# Reading a minibinder's interface with 8-oxo-dGTP diphosphatase

The starting design is a 72-residue minibinder modelled with its strands and loops against a charged surface of bacterial 8-oxo-dGTP diphosphatase.

Target: MKKIEVVAAIIFDDDKIYCARRANKGETALKWEFPGGKIEKGERPEAALVREIQEELNATISVDKYYMSVEHQYNSFFVTMHGYLCSLQEGPLKRNEHVEDKWLEISELNTLDWAEADKPIVESLIKSIQQ

Starting design: MKKEKYESAVVKSAAEFKKFFEGYKSGELPPGYTAEVRVSSKGRPYLAIKRDGEVVAALAKKKQAKELLAAQ

Computed backbone of the complex, before any changes:
Amino acid sequence: MKKIEVVAAIIFDDDKIYCARRANKGETALKWEFPGGKIEKGERPEAALVREIQEELNATISVDKYYMSVEHQYNSFFVTMHGYLCSLQEGPLKRNEHVEDKWLEISELNTLDWAEADKPIVESLIKSIQQ
Amino acid sequence: MKKEKYESAVVKSAAEFKKFFEGYKSGELPPGYTAEVRVSSKGRPYLAIKRDGEVVAALAKKKQAKELLAAQ
């Protein structure tokens, strides 16, 4: 069973969060995600995240704070995902690989069809504004 | 400076990334830093900035990475 370790960016612009829809490829095809990707050998998680956002969105973020990690067993692989709160430093965002994107308030996040690994982060964020 | 030595080893801003990119091209990286061109597991080139054995920053914007590969 393949195991991967990834980082994911919860990118804020004011009170909205950037949401991206995956391409029609693989087990999570067309699902929504917080953008990110694999940690490469010797890479600190924050460096990996900044690199992935540059690759996928041609933008520069700051990684402000660790948020939470999720472990999930997909059919073809096991993923450990580390979510980070981020701020956009240099944009605009220009998606290179995603088929759709949206900026949503936290209260709107549950309107999207999220990939399974991303759902615990969505649930946590929604819960954080109910208090 | 000792204080600068204790600051984050992770480069976190657009200005810092640009500084390291220009420094790599000129051969004048800050003390304690090295850099190398790598290819990610997805086959994408990036400039890995290293300190103390760790990659603390990566420059992966397409134009800059292509420029670095052409210079090798």

The binder's Val55 makes backbone hydrogen bonds with target Gly42 and Arg44. Its Tyr46, Ala58 and Ala60 rest on target Arg51, and its Phe17 on target Val50 and Thr60.

All structures and outcomes here come from computation, not experiment. Each variant changes the incumbent, the best design so far, and its changes are kept only if it is predicted to bind better. Changes always refer to binder residues.

## Ser40Thr

Does Ser40Thr at least match the incumbent?

Prediction: No, it falls short. Ser40, on the first strand, grazes target Glu40, Arg51 and Glu55. Threonine's extra methyl may crowd this spot, and the variant has no reliable placement.

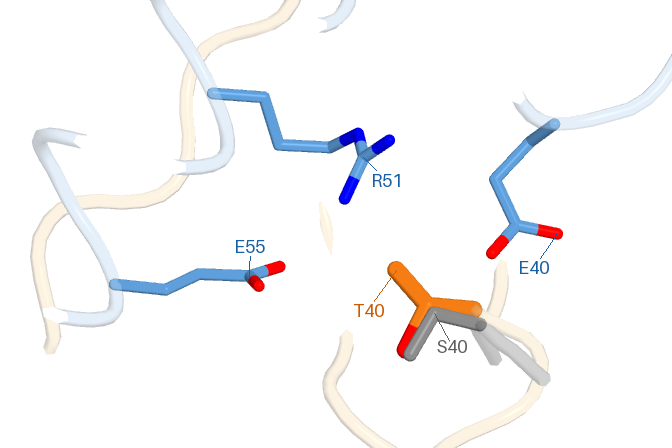
Ser40Thr near target Glu40, Arg51 and Glu55, with the old side chain gray, the new one orange and target residues blue. Only one of the repeated predictions is pictured each time, with dashes for its possible hydrogen bonds; the description keeps to bonds found in a majority of the models.

## Ser40His, Arg44Lys and Ala60Leu

True or false: this variant and the incumbent bind about equally.

Prediction: False; the variant binds worse. Binder Arg44, on the second strand, forms a salt bridge with target Glu97. Lysine keeps that charge, while positions 40 and 60 grow bulkier. The docking becomes uncertain, and no single change can be blamed.

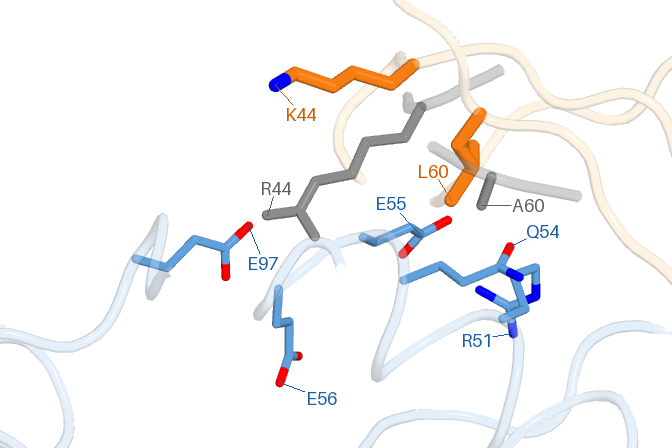
Ala60Leu and Arg44Lys, laid onto the earlier pose, near target Arg51, Glu55 and Glu97.

## Tyr46Leu

What outcome is expected of Tyr46Leu?

Prediction: Probably diminished binding. Tyr46, on the second strand, lies against target Arg51. Its broad ring may support arginine better than leucine can; without it, no dependable pose emerges.

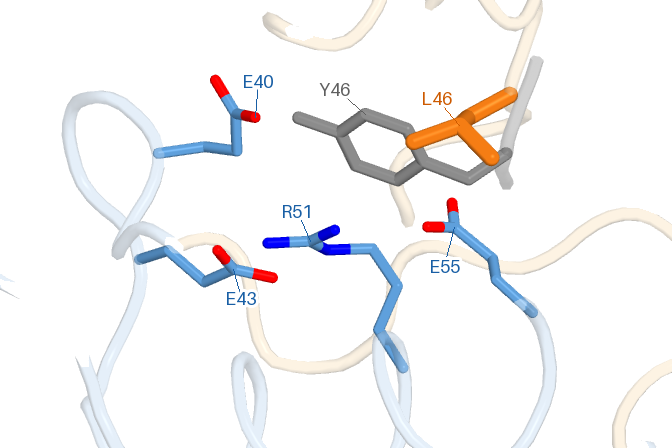
Tyr46Leu near target Arg51 and Glu55.

## Arg44Lys, Glu54Met and Val55Leu

Is this variant a stronger binder than the incumbent?

Prediction: No, weaker. On the third strand, methionine cannot keep Glu54's salt bridge to target Arg44, and leucine favors strands less than valine does. The placement is unreliable, leaving each change's share unknown.

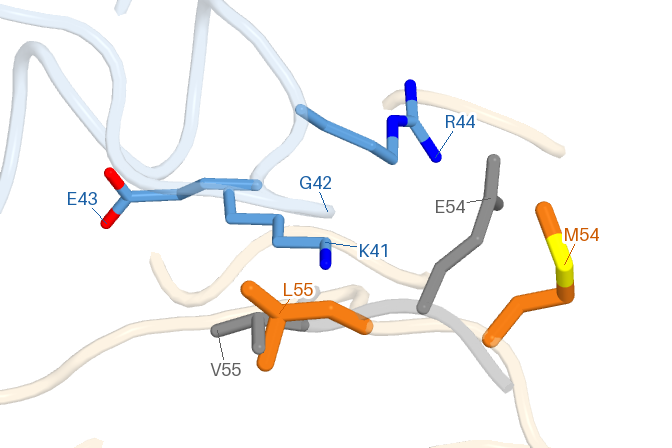
Val55Leu and Glu54Met beside target Gly42, Glu43 and Arg44.

## Phe17Leu, Ser40Tyr and Arg44Asn

Is this combination worth pursuing?

Prediction: No, it binds worse. It removes the second helix's ring facing target Val50, enlarges position 40 and drops the charge paired with target Glu97. Any of these might explain its uncertain docking.

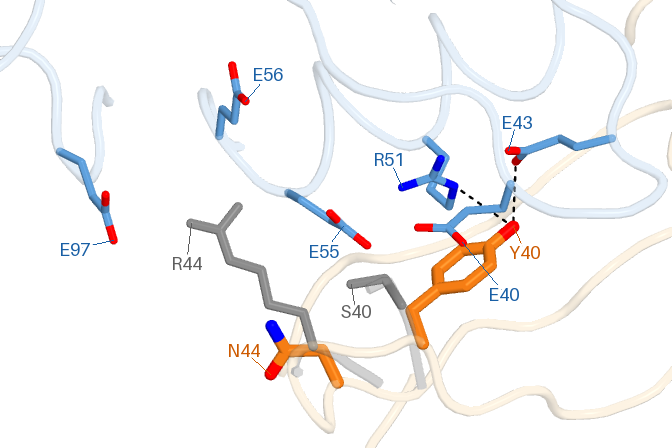
Ser40Tyr and Arg44Asn near target Glu40, Glu55 and Glu97.

## Ala57Gln, Leu59Met and Ala60Leu

Does this variant hold its own against the incumbent?

Prediction: No, it does worse. Ala57 and Leu59, on the third strand, skim target Ala47 and Gln54, and loop residue Ala60 nestles against target Arg51 and Glu55. Enlarging the alanines may obstruct this approach, though no trustworthy pose shows it.

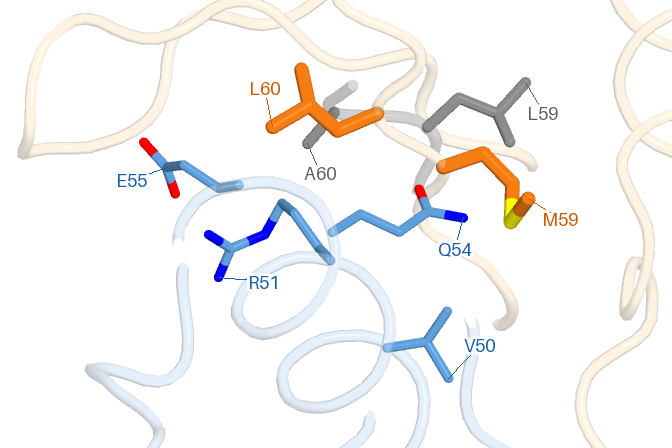
Ala60Leu and Leu59Met near target Arg51, Gln54 and Glu55.

## Val10Ile, Phe17Gln and Gln64Tyr

True or false: these helix changes leave binding about the same.

Prediction: False; the variant binds far better and becomes the incumbent. Gln17 replaces phenylalanine's packing with a hydrogen bond to target Thr60. Ile10 loses valine's contact with target Arg44, and position 64 still has no lasting contact. Elsewhere, binder Tyr6 settles against target Glu46 and Val63, and binder Ala14 trades packing for a backbone hydrogen bond to target Glu90. This variant alone cannot apportion the credit.

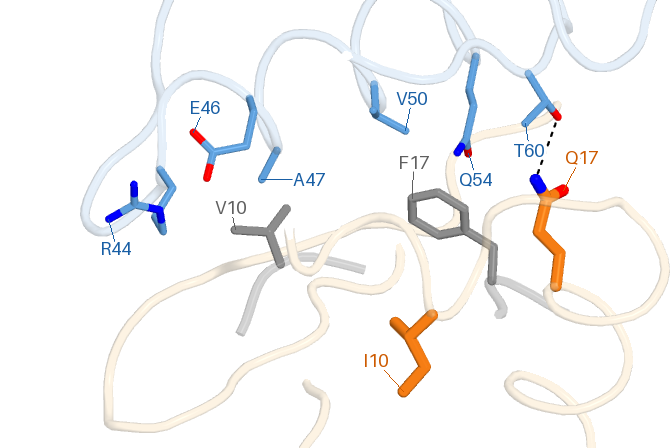
Phe17Gln and Val10Ile near target Arg44, Val50 and Thr60.

## Pro31Ala

What should we expect from Pro31Ala?

Prediction: Probably unchanged binding, so proline stays. Neither residue at this loop position steadily touches the target.

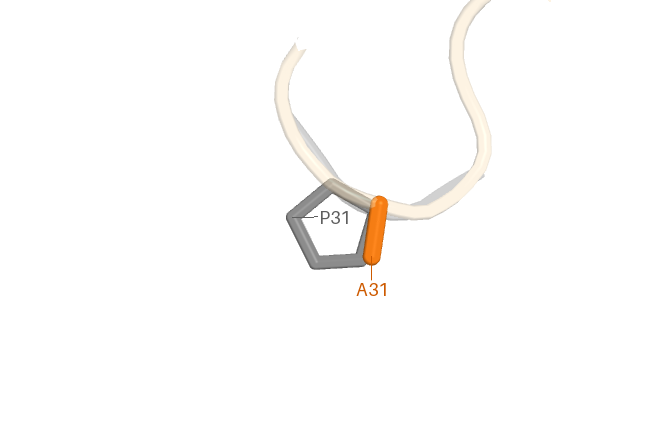
Pro31Ala, with no target residue close enough to draw.

## Ser40Met, Ala57Tyr and Leu59Met

Does this variant bind more strongly than the incumbent?

Prediction: No, far more weakly. All three strand positions only brush the target, and the variant has no convincing pose. Light contact evidently need not mean spare room, although the culprit is unresolved.

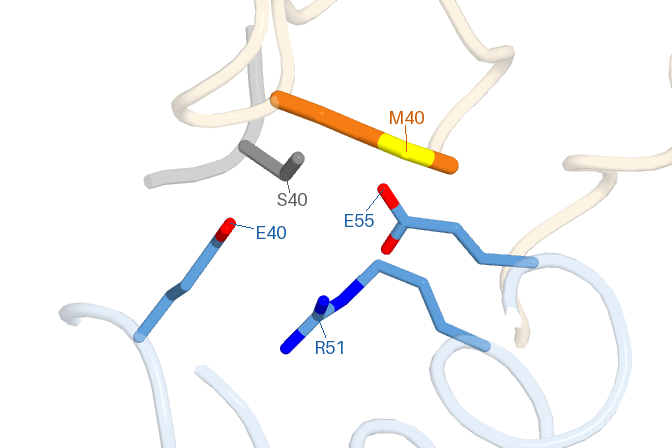
Ser40Met near target Glu40, Arg51 and Glu55.

## Gln17Phe

Is Gln17Phe worth pursuing?

Prediction: No, it binds far worse. The restored ring only grazes target Val50, Gln54 and Thr60. The hydrogen bond to Thr60 disappears, as does binder Lys62's backbone bond to target Asn58. This single reversal shows that Gln17 matters, probably because its amide can partner threonine.

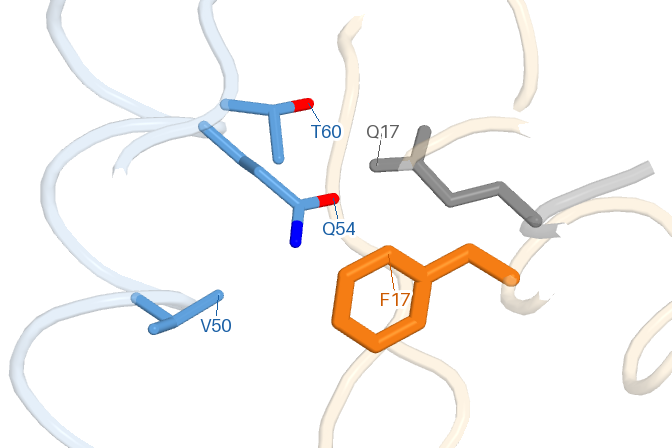
Gln17Phe facing target Val50, Gln54 and Thr60.

## Lys42Leu

Does Lys42Leu at least match the incumbent?

Prediction: Yes, it roughly matches it, and lysine stays. This loop lysine forms salt bridges with target Glu52, Glu56 and Glu97, whereas leucine merely brushes target Glu55. Binder Ser41 also loses its hydrogen bonds to target Glu40. Perhaps these bonds gain little over bonding to water.

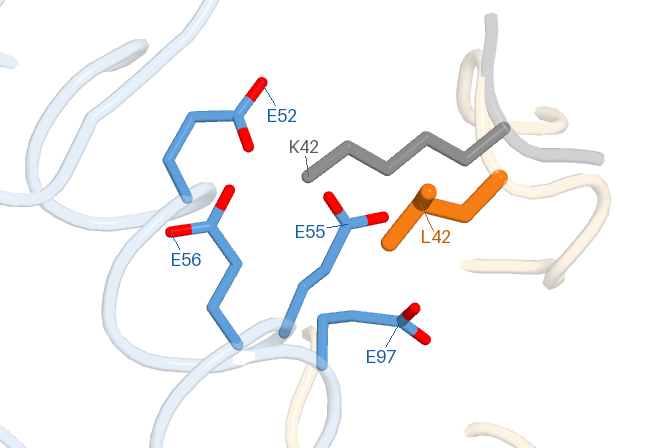
Lys42Leu near target Glu52, Glu55, Glu56 and Glu97.

## Leu59Gln

True or false: Leu59Gln binds about as well as the incumbent.

Prediction: False; it binds worse. Both side chains skim target Gln54, but the binder shifts, losing Tyr6's packing on target Glu46 and Val63 and Ala14's bond to target Glu90. Leucine may help hold the binder's own shape.

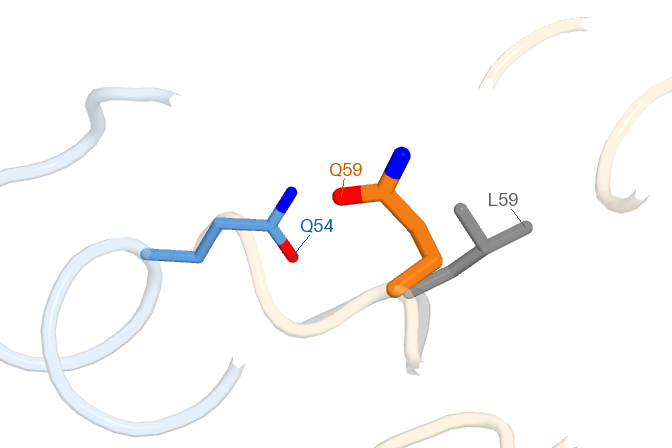
Leu59Gln beside target Gln54.

## Lys12Leu

What is the likely outcome of Lys12Leu?

Prediction: Probably diminished binding. On the first helix, lysine lightly touches target Thr60 and Gln89, and leucine only Thr60. Binder Ala9 and Val11 gain packing, but the backbone bonds from binder Val55 to target Arg44 and binder Lys61 to target Gln54 are lost, which may cost more.

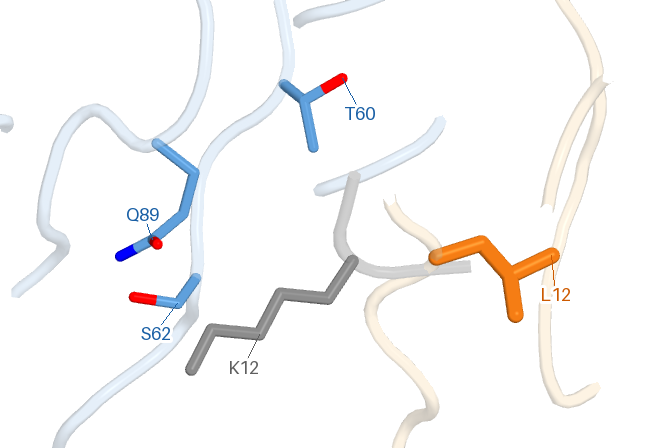
Lys12Leu near target Thr60, Ser62 and Gln89.

## Phe20Trp

Is the Phe20Trp variant a stronger binder?

Prediction: Yes, stronger, and it becomes the incumbent. Neither ring on the second helix steadily touches the target, and binder Ala60 loses some packing, so contacts do not explain the gain. Tryptophan might fill the binder's core better.

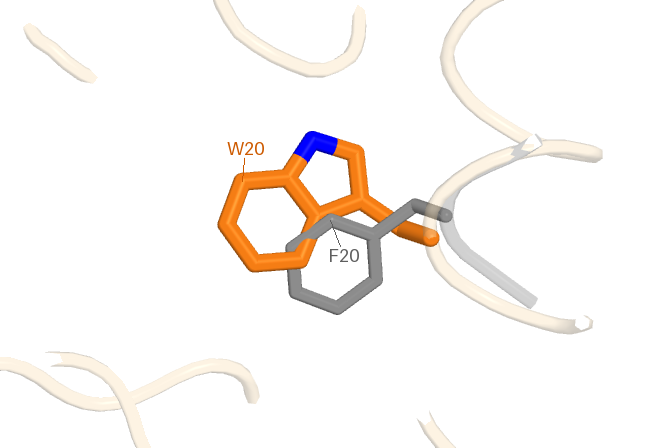
Phe20Trp, with no target residue close enough to draw.

## Tyr46His, Glu54Leu and Val55Pro

Is this set of changes worth pursuing?

Prediction: No, it binds far worse. His46 still rests on target Arg51, but Leu54 loses the salt bridge to target Arg44. Pro55, lacking an amide hydrogen, loses the backbone pairing with target Gly42 and Arg44, and the binder shifts. Proline is a plausible suspect, though untested alone.

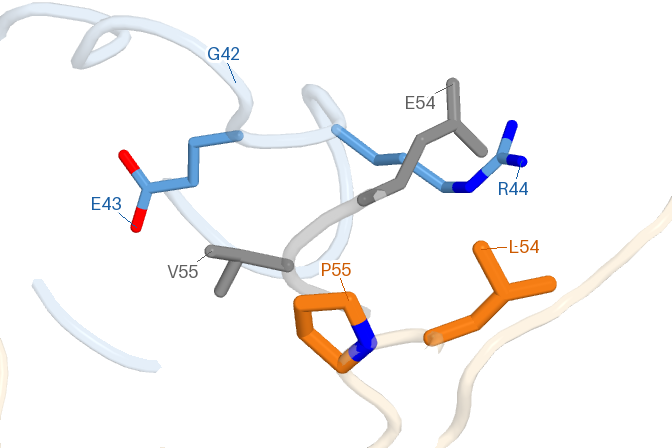
Val55Pro and Glu54Leu beside target Gly42, Glu43 and Arg44.

## Glu54Ala

Does Glu54Ala keep up with the incumbent?

Prediction: Yes, it is about level, and glutamate stays. Alanine gives up the salt bridge and packing with target Arg44, while binder Arg44 gains a hydrogen bond to target Glu55's backbone. Losing this bridge alone therefore seems unlikely to explain the previous variant's drop.

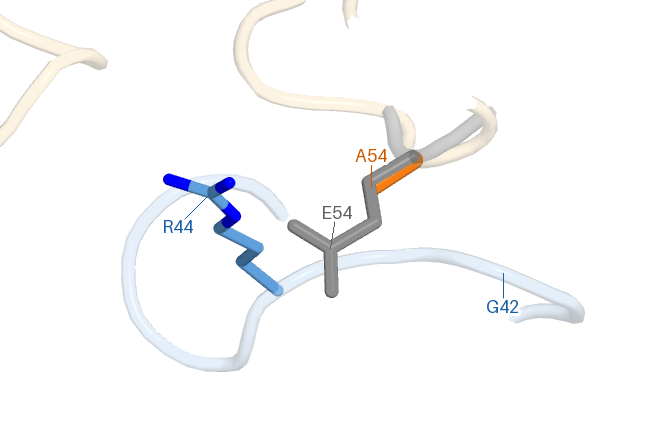
Glu54Ala near target Gly42 and Arg44.

## Lys3Ile, Tyr46Ile and Val56Met

True or false: this variant binds about as well as the incumbent.

Prediction: False; it binds far worse. Ile46 still meets target Arg51, and Met56 turns a light touch on target Arg44 into packing. However, Ile3 loses lysine's contact with target Asp64, and binder Glu4 loses its backbone pairing there. A loosened N-terminus may contribute, as may the missing tyrosine.

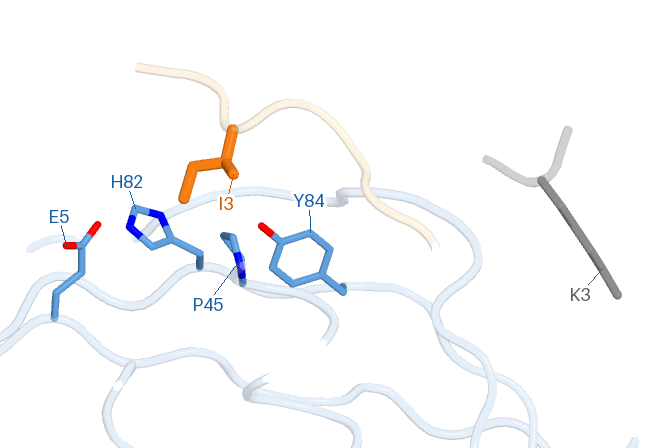
Lys3Ile, with the old binder laid onto the new pose, near target Glu5, Pro45, His82 and Tyr84.

## The resulting design

The best design is the Phe20Trp variant, which also carries Val10Ile, Phe17Gln and Gln64Tyr. It is predicted to bind far better than the start, with a confidently modelled interface.

Final design: MKKEKYESAIVKSAAEQKKWFEGYKSGELPPGYTAEVRVSSKGRPYLAIKRDGEVVAALAKKKYAKELLAAQ

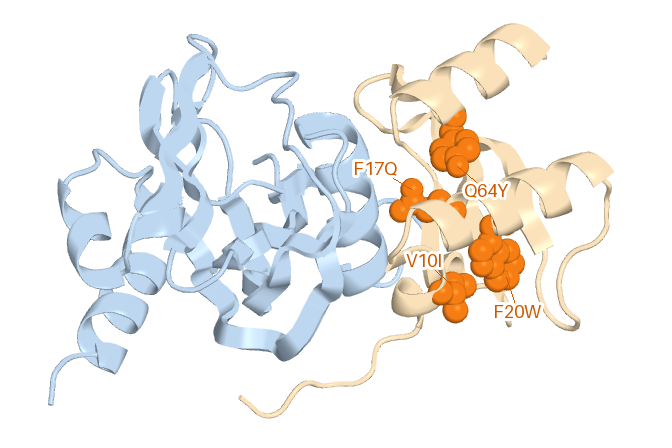
The final complex, with the target pale blue, the binder pale orange and side chains that differ from the start as orange spheres.

## What this target wants

The predictions favor glutamine at binder position 17, hydrogen bonding to target Thr60, and tyrosine at 46 against target Arg51. They also favor intact backbone bonding: binder Val55 with target Gly42 and Arg44, binder Glu4 with target Asp64, and binder residues 58, 60 and 62 with target Gln54 and Asn58. Binder Tyr6 adds aromatic packing on target Glu46, Val63 and Tyr84.

With little or no direct contact, the binder's Ser40, Lys12, Leu59 and Trp20 are each preferred to the alternatives tested singly. The salt bridges of binder Lys42 and Glu54 each appear dispensable.

The predictions argue against phenylalanine at 17 and anything larger than serine at 40. More tentatively, since these changes came only in combinations, they discourage proline at 55, bulk at 57 or 60, and replacing binder Arg44.